Side-chain changes in a minibinder against an Emticicia DUF1735 protein

The starting design was an 88-residue helical minibinder that lay with its third helix across the strands and loops of its target, a DUF1735 domain-containing protein from Emticicia.

Target sequence, possibly one domain of the protein: MKKTIYILFLGLIILASACEKKDPFVDRVVSPLLFLVIDDNGVASSGLTTEPTVSSKISKDVTFSVKLVELDKTNILDNTKGIDSLAVKSLPISLSIRGGAKIGDLTTNEKGMARLTKSWVDLGIAAPKAGTTVLLSWSGTYKDVKFTKYTRVQGAN

Starting binder sequence: SEELRRKIEELREELEEIAEEYGEEQFKDAFEELEDLERVVEQMPQMSEEEAKRILKRLVFVIMVNVGNVQEEAYKFMQKAKEVYDLL

Modelled complex:
Amino acid sequence: MKKTIYILFLGLIILASACEKKDPFVDRVVSPLLFLVIDDNGVASSGLTTEPTVSSKISKDVTFSVKLVELDKTNILDNTKGIDSLAVKSLPISLSIRGGAKIGDLTTNEKGMARLTKSWVDLGIAAPKAGTTVLLSWSGTYKDVKFTKYTRVQGAN
Amino acid sequence: SEELRRKIEELREELEEIAEEYGEEQFKDAFEELEDLERVVEQMPQMSEEEAKRILKRLVFVIMVNVGNVQEEAYKFMQKAKEVYDLL
Repeated sequence: MKKTIYILFLGLIILASACEKKDPFVDRVVSPLLFLVIDDNGVASSGLTTEPTVSSKISKDVTFSVKLVELDKTNILDNTKGIDSLAVKSLPISLSIRGGAKIGDLTTNEKGMARLTKSWVDLGIAAPKAGTTVLLSWSGTYKDVKFTKYTRVQGAN
Repeated sequence: SEELRRKIEELREELEEIAEEYGEEQFKDAFEELEDLERVVEQMPQMSEEEAKRILKRLVFVIMVNVGNVQEEAYKFMQKAKEVYDLL
């Protein structure tokens, strides 16, 4: 029984490692994909925060809003310019409970924005409270590069 | 200055560590950006402080985005990068 469990876990670990460590002979020059979480006031996360947290009222359905941009580094060293943000349009994104069930799918619009609304029950929470936290995983593929981003939602009164 | 250079050295060491673990080729862009970061720091005495800090903040930001794209769970690296950013 324990050996069978190890074989299953080892197989899972090998698959995950193979997916992450695949080294196709594909061009490695990739413009960075910036994943921004947008709160209920329309304020974007900075991109410097790991696992951004959005506050969501426990009395309302949860709205997931994100913006995806590709960063153009061409002029990054020019102090009079900066980094151009190019909207990532029409990109499918999957939203899941982290390590759990898929919540739904989103597709970015012409501004690189996507939105999805779910009840707390749809998130697996029958009775949310202030401080209730939902751990989320976002995934997709952009220009043949798989990405995974982690975010959180925290209930508030 | 000296604290900034020390923190950037720590950041490089952490990038080398995760690149050894997850594959050096996947972090090529992050290493190139880090080299630019180090070069700008060396040139700071010949630049205005505001100009240098603008460029350095952008480089740290892009390094964090690139590393996060390759490995979302690079928490130790992200903490080191934030420490550099906070000095700017």

In the middle of that helix, binder Phe61 and Val65 met a hydrophobic patch formed by target Pro32, Leu34, Leu48 and Leu71. On one side, binder Arg58 reached the target loop running from Ile76 to Ile83. On the other, binder Glu72 lay against the target strand carrying Lys149 and Tyr150.

All structures, and all judgments of whether binding rose or fell, were computed rather than measured. Each mutant was built on the running best and compared with it, and every changed residue belonged to the binder.

The first mutant changed Glu21 to Asp and Arg54 to Leu. Glu21 had no lasting target contact, and Arg54 only grazed target Asn79. The predicted interface bound better, and this mutant became the running best. Asp21 stayed clear of the target and Leu54 still only brushed Asn79, but binder Arg58 gained a hydrogen bond to that residue's backbone. Removing a nearby positive charge may have helped Arg58 settle, though the contacts explained little.

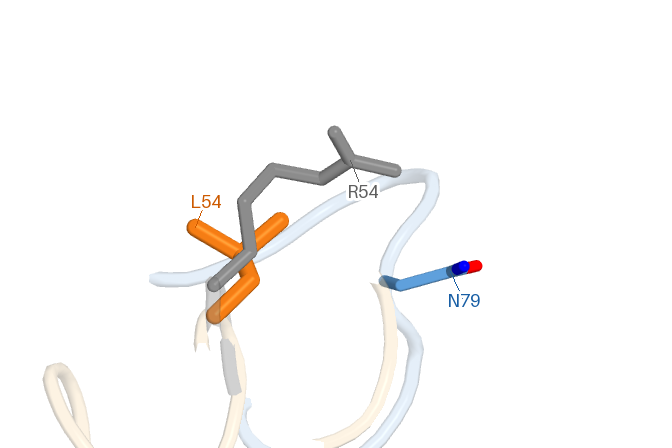
Arg54 to Leu beside target Asn79, with the old side chain gray, the new one orange and target residues blue. Here and below, any dashes link polar atoms that lie close in one sampled model; only those that persist from model to model count as bonds in the text.

Next came Val65 to Asp and Ala74 to Ser. Val65 had rested on target Pro32, Leu34 and Leu71, while Ala74 had no steady partner. This variant was predicted to bind far less avidly than the running best and was dropped. No reliable binding arrangement emerged. The likelier cause was Asp65, since burying a charge among hydrophobic side chains strips away its water without supplying a partner.

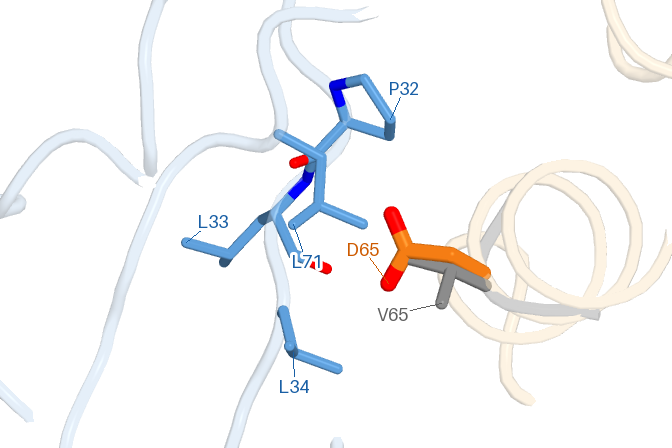
Val65 to Asp, laid onto the earlier pose, with target Pro32, Leu33, Leu34 and Leu71.

The third mutant changed Ile55 to Phe and Glu72 to Phe. Ile55 had touched target Leu77 and Asn79. Glu72 had lain along target Thr148, Lys149 and Tyr150, forming a salt bridge to the lysine and a hydrogen bond to the tyrosine's backbone. The computed verdict was strongly detrimental, and the pair was discarded. The mutant could not be placed on the target with confidence. Phe72 could make neither polar bond, and Phe55 may have been too bulky.

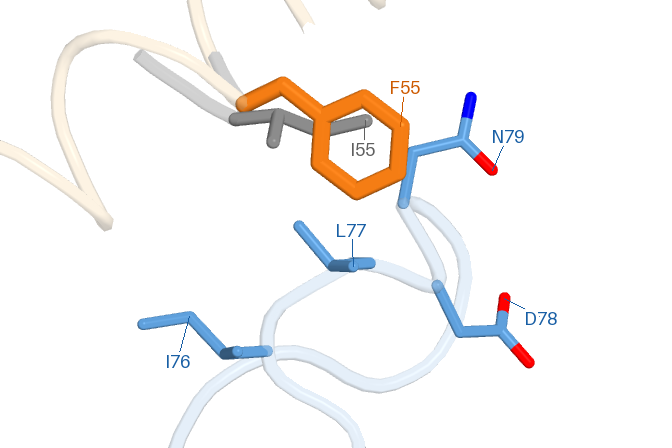
Ile55 to Phe, laid onto the earlier pose, with target Ile76, Leu77, Asp78 and Asn79.

The fourth combined Glu32 to Lys, Glu33 to Asp and Asn66 to Met. Glu32 had no steady contact, Glu33 formed a salt bridge with target Lys73, and Asn66 skimmed target Val29, Pro32 and Lys73. Predicted binding went up, and all three changes were carried forward. Lys32 found no partner, Asp33 kept the salt bridge, and Met66 settled against Pro32 and Lys73, the latter now also touched by binder Val62. Flexible, nonpolar methionine plausibly filled space that asparagine had left open, although its share of the gain was not isolated.

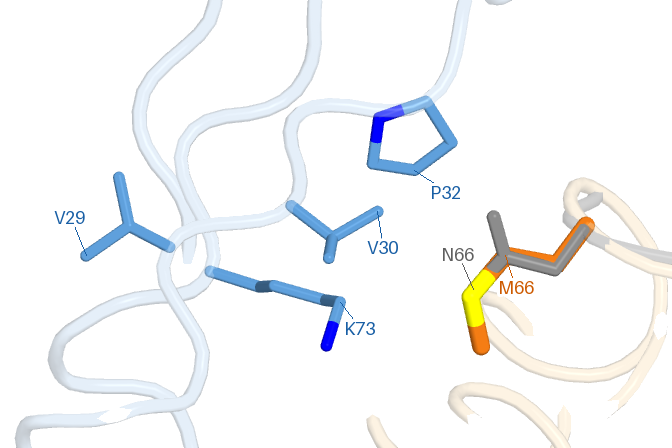
Asn66 to Met with target Val29, Val30, Pro32 and Lys73.

Asp36 to Met was then paired with Glu72 to Asn. In the running best, Asp36 touched target Phe25 and formed a salt bridge with target Arg28, while Glu72 held the target strand. The pair was a predicted downgrade and was not kept. Met36 lay against target Leu77 instead. Asn72 still touched target Lys149 and Tyr150 but made neither polar bond, and binder Glu73 lost its hold on Tyr150. Giving up two salt bridges probably outweighed the contacts gained.

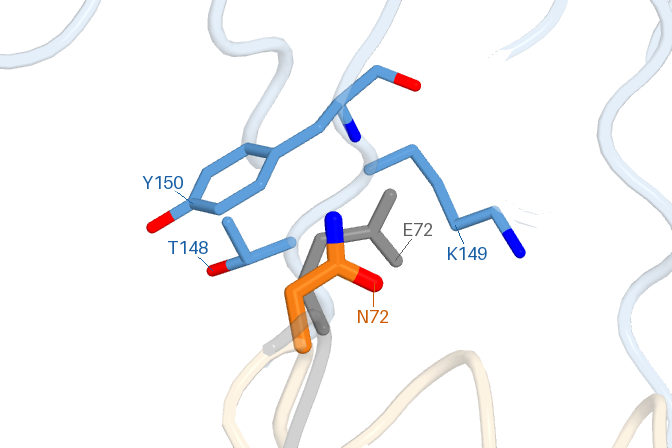
Glu72 to Asn with target Thr148, Lys149 and Tyr150.

The sixth mutant carried Asp33 to Trp, Met64 to Leu and Met66 to Phe. Asp33 had paired with target Lys73, Met64 had touched target Leu48, and Met66 had covered target Pro32 and Lys73. In the prediction it fell far short of the running best, which stayed in place. Trp33 lay on target Phe25 and Lys73 without a salt bridge, Leu64 kept Leu48, and Phe66 shifted to target Val30. The rings apparently replaced neither the charge pairing nor methionine's adaptable fit.

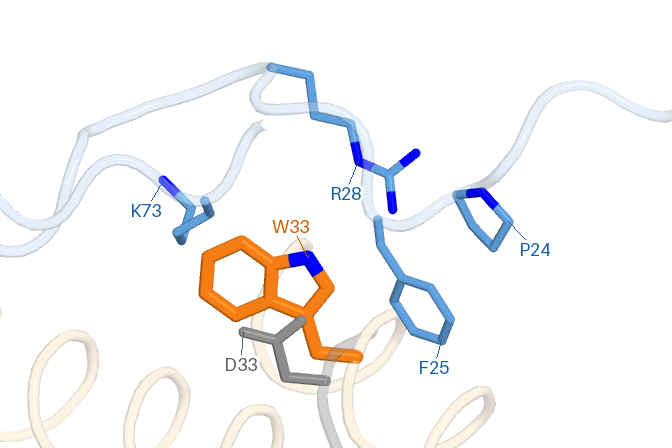
Asp33 to Trp with target Pro24, Phe25, Arg28 and Lys73.

The seventh changed Glu72 to Trp, Tyr75 to Phe and Tyr85 to Val. Glu72 had gripped the target strand, Tyr75 had hydrogen bonded to target Glu51, and Tyr85 had leaned on target Leu48. The modelled interface bound worse, and the changes were set aside. Trp72 touched only target Tyr150. Phe75, lacking a hydroxyl, lost its hydrogen bond and rested on target Thr50, while Val85 seemed too short to reach the target. Any of these losses could have contributed.

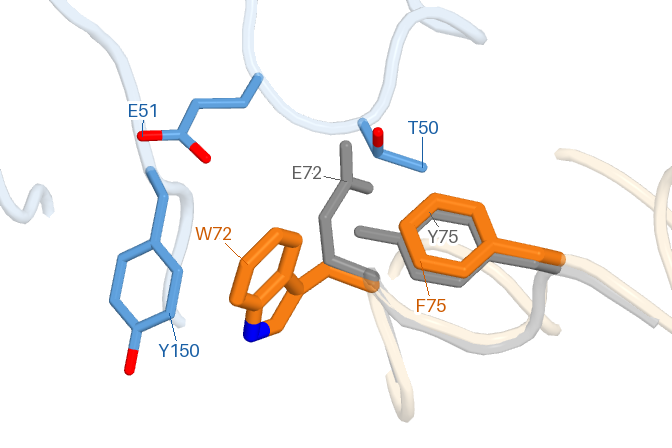
Glu72 to Trp and Tyr75 to Phe, with the old binder laid onto the new pose, beside target Thr50, Glu51 and Tyr150.

The eighth changed Glu25 to Val and Ile55 to Asn. Glu25 had no steady contact, and Ile55 by then touched only target Leu77. This variant was expected to bind more avidly, and it became the running best. Val25 met target Asp27, while Asn55 stayed on Leu77 and added a hydrogen bond to its backbone. Binder Arg58 exchanged backbone hydrogen bonds for one to the side chain of target Asn79. A small amide may suit the loop's exposed backbone, and removing a negative charge near Asp27 may also have helped.

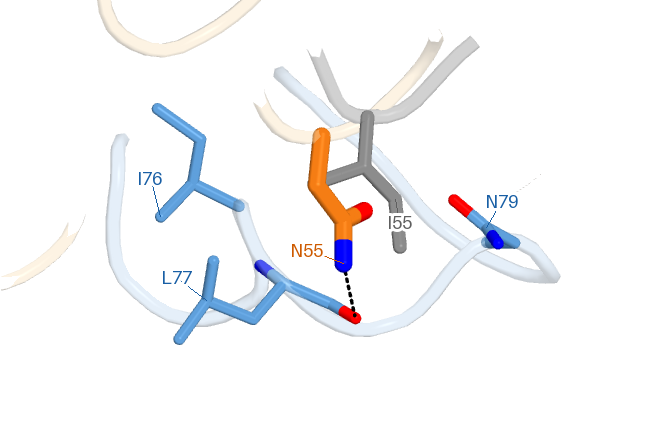
Ile55 to Asn with target Ile76, Leu77 and Asn79.

Tyr75 to Ala and Tyr85 to Leu followed, replacing the partners of target Glu51 and Leu48, respectively. The prediction judged them highly detrimental, and they were rejected. Neither new residue kept a steady contact, and binder Glu72 lost its hydrogen bond to the backbone of target Tyr150. The long tyrosines probably let the fourth helix brace the interface from a distance.

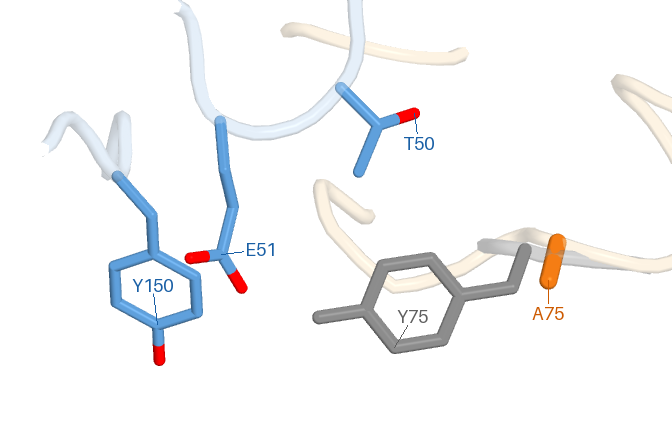
Tyr75 to Ala with target Thr50, Glu51 and Tyr150.

The tenth mutant combined Gln26 to Arg, Arg58 to Trp and Met64 to Ile. Gln26 had shared a backbone hydrogen bond with target Val30. Arg58 had lain across target Ile76, Gly82 and Ile83 while bonding to Asn79, and Met64 had touched target Leu48. Computed binding went down sharply, so nothing was kept. Arg26 and Ile64 preserved the old contacts, and Trp58 covered the same loop but without a hydrogen bond. That suggested the loop needed arginine's polar tip as well as its nonpolar stem.

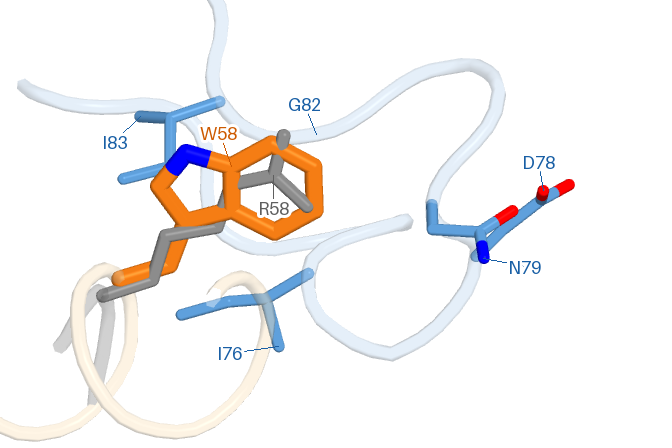
Arg58 to Trp with target Ile76, Asp78, Asn79, Gly82 and Ile83.

Leu59 to Tyr came with Glu72 to Val. Leu59 had sat on target Ile76 and Leu77, and Glu72 still bonded to target Lys149 and Tyr150. Together they made a large predicted downgrade and were abandoned. Tyr59 kept both of leucine's partners, but Val72 had no steady contact. Losing glutamate's reach and charge was the simplest explanation.

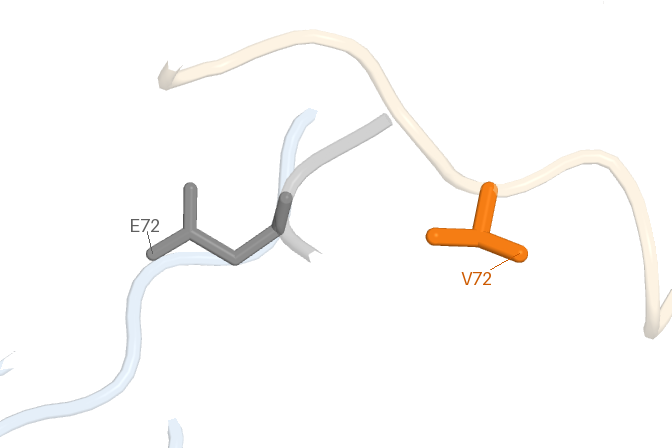
Glu72 to Val, with the old binder laid onto the new pose and no target residue close enough to be drawn.

The twelfth changed Leu59 to Phe, Gly68 to Ala and Met78 to Leu. Leu59 had contacted target Ile76 and Leu77, Gly68 had just grazed target Thr148 and Lys149, and Met78 had brushed target Thr50. This binder was predicted to underperform the running best by a wide margin and was dropped. It yielded no trustworthy complex to inspect. A ring at position 59, or even a methyl group where glycine approached the strand, might have caused crowding.

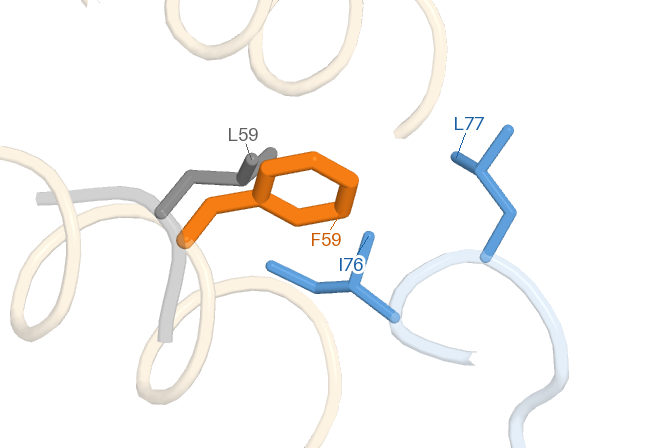
Leu59 to Phe with target Ile76 and Leu77.

The thirteenth carried Arg58 to Asn, Val65 to Ile and Tyr85 to Ile. Arg58 had spanned the loop around target Asn79, Val65 had touched target Pro32, Leu33, Leu34 and Leu71, and Tyr85 had reached target Leu48. The predicted interface bound far worse, leaving the running best unchanged. Asn58 kept only target Ile76 and Ile83, Ile65 lost Pro32, and Ile85 had no steady partner. Binder Glu72 also lost its salt bridge. Shorter reach at positions 58 and 85 may have mattered, as may extra bulk at 65.

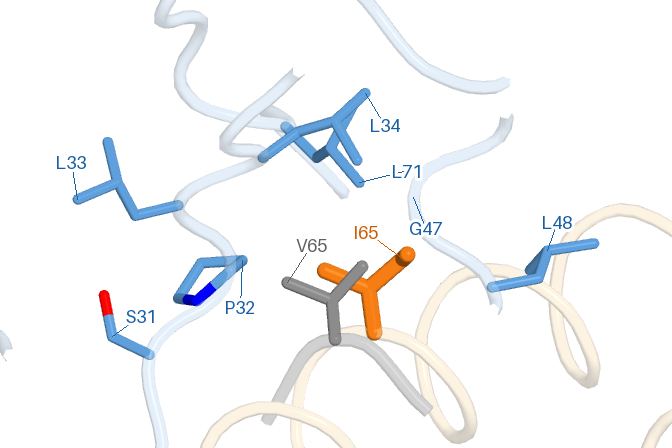
Val65 to Ile with target Ser31, Pro32, Leu33, Leu34, Gly47, Leu48 and Leu71.

Next were Leu54 to Tyr, Val62 to Ala and Tyr75 to Ala. Leu54 had touched target Asn79, Val62 had rested on target Lys73 and Ile76, and Tyr75 had bonded to target Glu51. The variant was expected to bind much less avidly and was discarded. Tyr54 stayed on Asn79, but Ala62 made only glancing contacts and Ala75 none that lasted. The alanines probably left a central gap and removed an outer support.

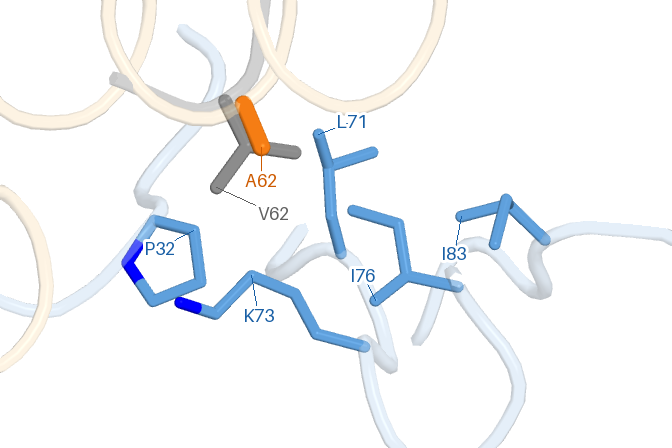
Val62 to Ala with target Pro32, Leu71, Lys73, Ile76 and Ile83.

The fifteenth changed Arg58 to His, Met66 to Tyr and Met78 to Tyr. Arg58 had held the loop around target Asn79, Met66 now lay on target Val30 and Pro32, and Met78 skimmed target Thr50. The computed verdict was severely detrimental, and the set was rejected. No dependable binding geometry was found. Histidine may have been too short for the loop, or tyrosine too bulky at position 66.

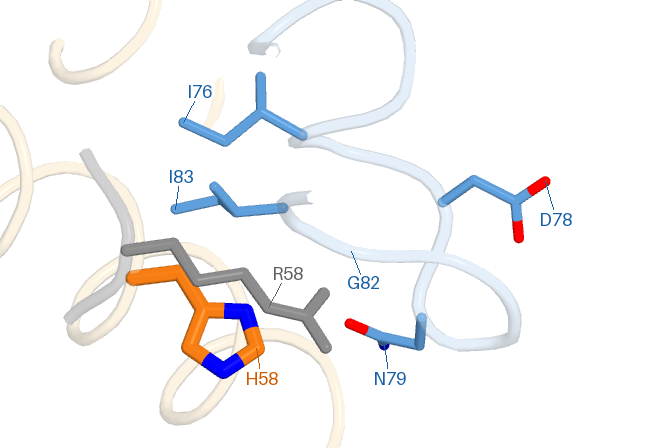
Arg58 to His, laid onto the earlier pose, with target Ile76, Asp78, Asn79, Gly82 and Ile83.

The sixteenth combined Val25 to Leu, Gln26 to Trp and Met78 to Tyr. Val25 had touched target Asp27, Gln26 had bonded backbone to backbone with target Val30, and Met78 had grazed target Thr50. Predicted binding went down, and the running best stood. Leu25 only brushed target Arg28 and Val29. Trp26 kept the backbone bond and spread over target Arg28, Val30 and Val145, while Tyr78 met target Thr49 and Thr50. However, binder Asn69 lost its packing and backbone hydrogen bond with target Leu33, so the added bulk at the edges may have disturbed the center.

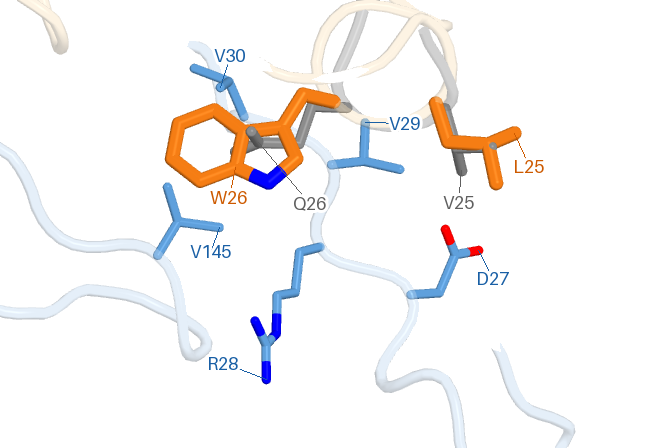
Gln26 to Trp and Val25 to Leu with target Asp27, Arg28, Val29, Val30 and Val145.

The best design overall was the eighth mutant, which had a confidently modelled interface and was predicted to bind far better than the start. It carried Glu21 to Asp, Glu25 to Val, Glu32 to Lys, Glu33 to Asp, Arg54 to Leu, Ile55 to Asn and Asn66 to Met.

Final binder sequence: SEELRRKIEELREELEEIAEDYGEVQFKDAFKDLEDLERVVEQMPQMSEEEAKLNLKRLVFVIMVMVGNVQEEAYKFMQKAKEVYDLL

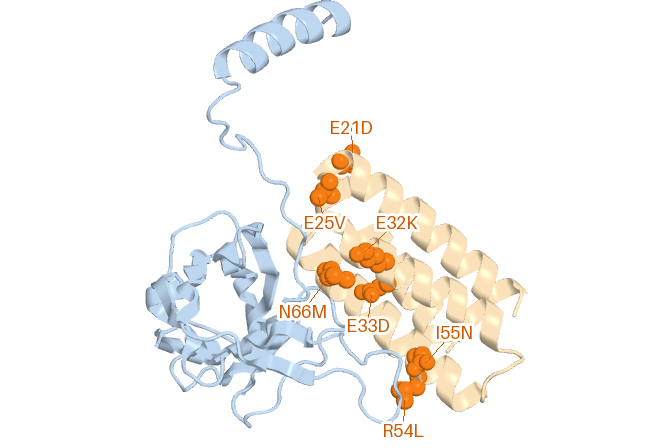
The whole final complex, with the target pale blue, the binder pale orange and the side chains that differ from the start as orange spheres.

Because changes always came in groups, the lessons for single positions remained inferences. The predictions favored a snug nonpolar center of binder Leu59, Phe61, Val62, Met64, Val65 and Met66 against the target's hydrophobic residues, with binder Asn69 bonding to the backbone of target Leu33. Around it they favored well-matched polar groups on the binder: an acid at 33 for target Lys73, asparagine at 55 for the backbone of target Leu77, arginine at 58 for the loop around target Asn79, and glutamate at 72 for target Lys149 and Tyr150. Binder tyrosines at 75 and 85 supplied the reach to target Glu51 and Leu48.

Every mutant that replaced binder Arg58, Glu72, Tyr75 or Tyr85 was predicted to bind worse. The predictions also argued against a buried charge at 65, a smaller side chain at 62, and aromatic rings at 55, 59 or 66, and favored keeping established hydrogen bonds and salt bridges over trading them for bulk.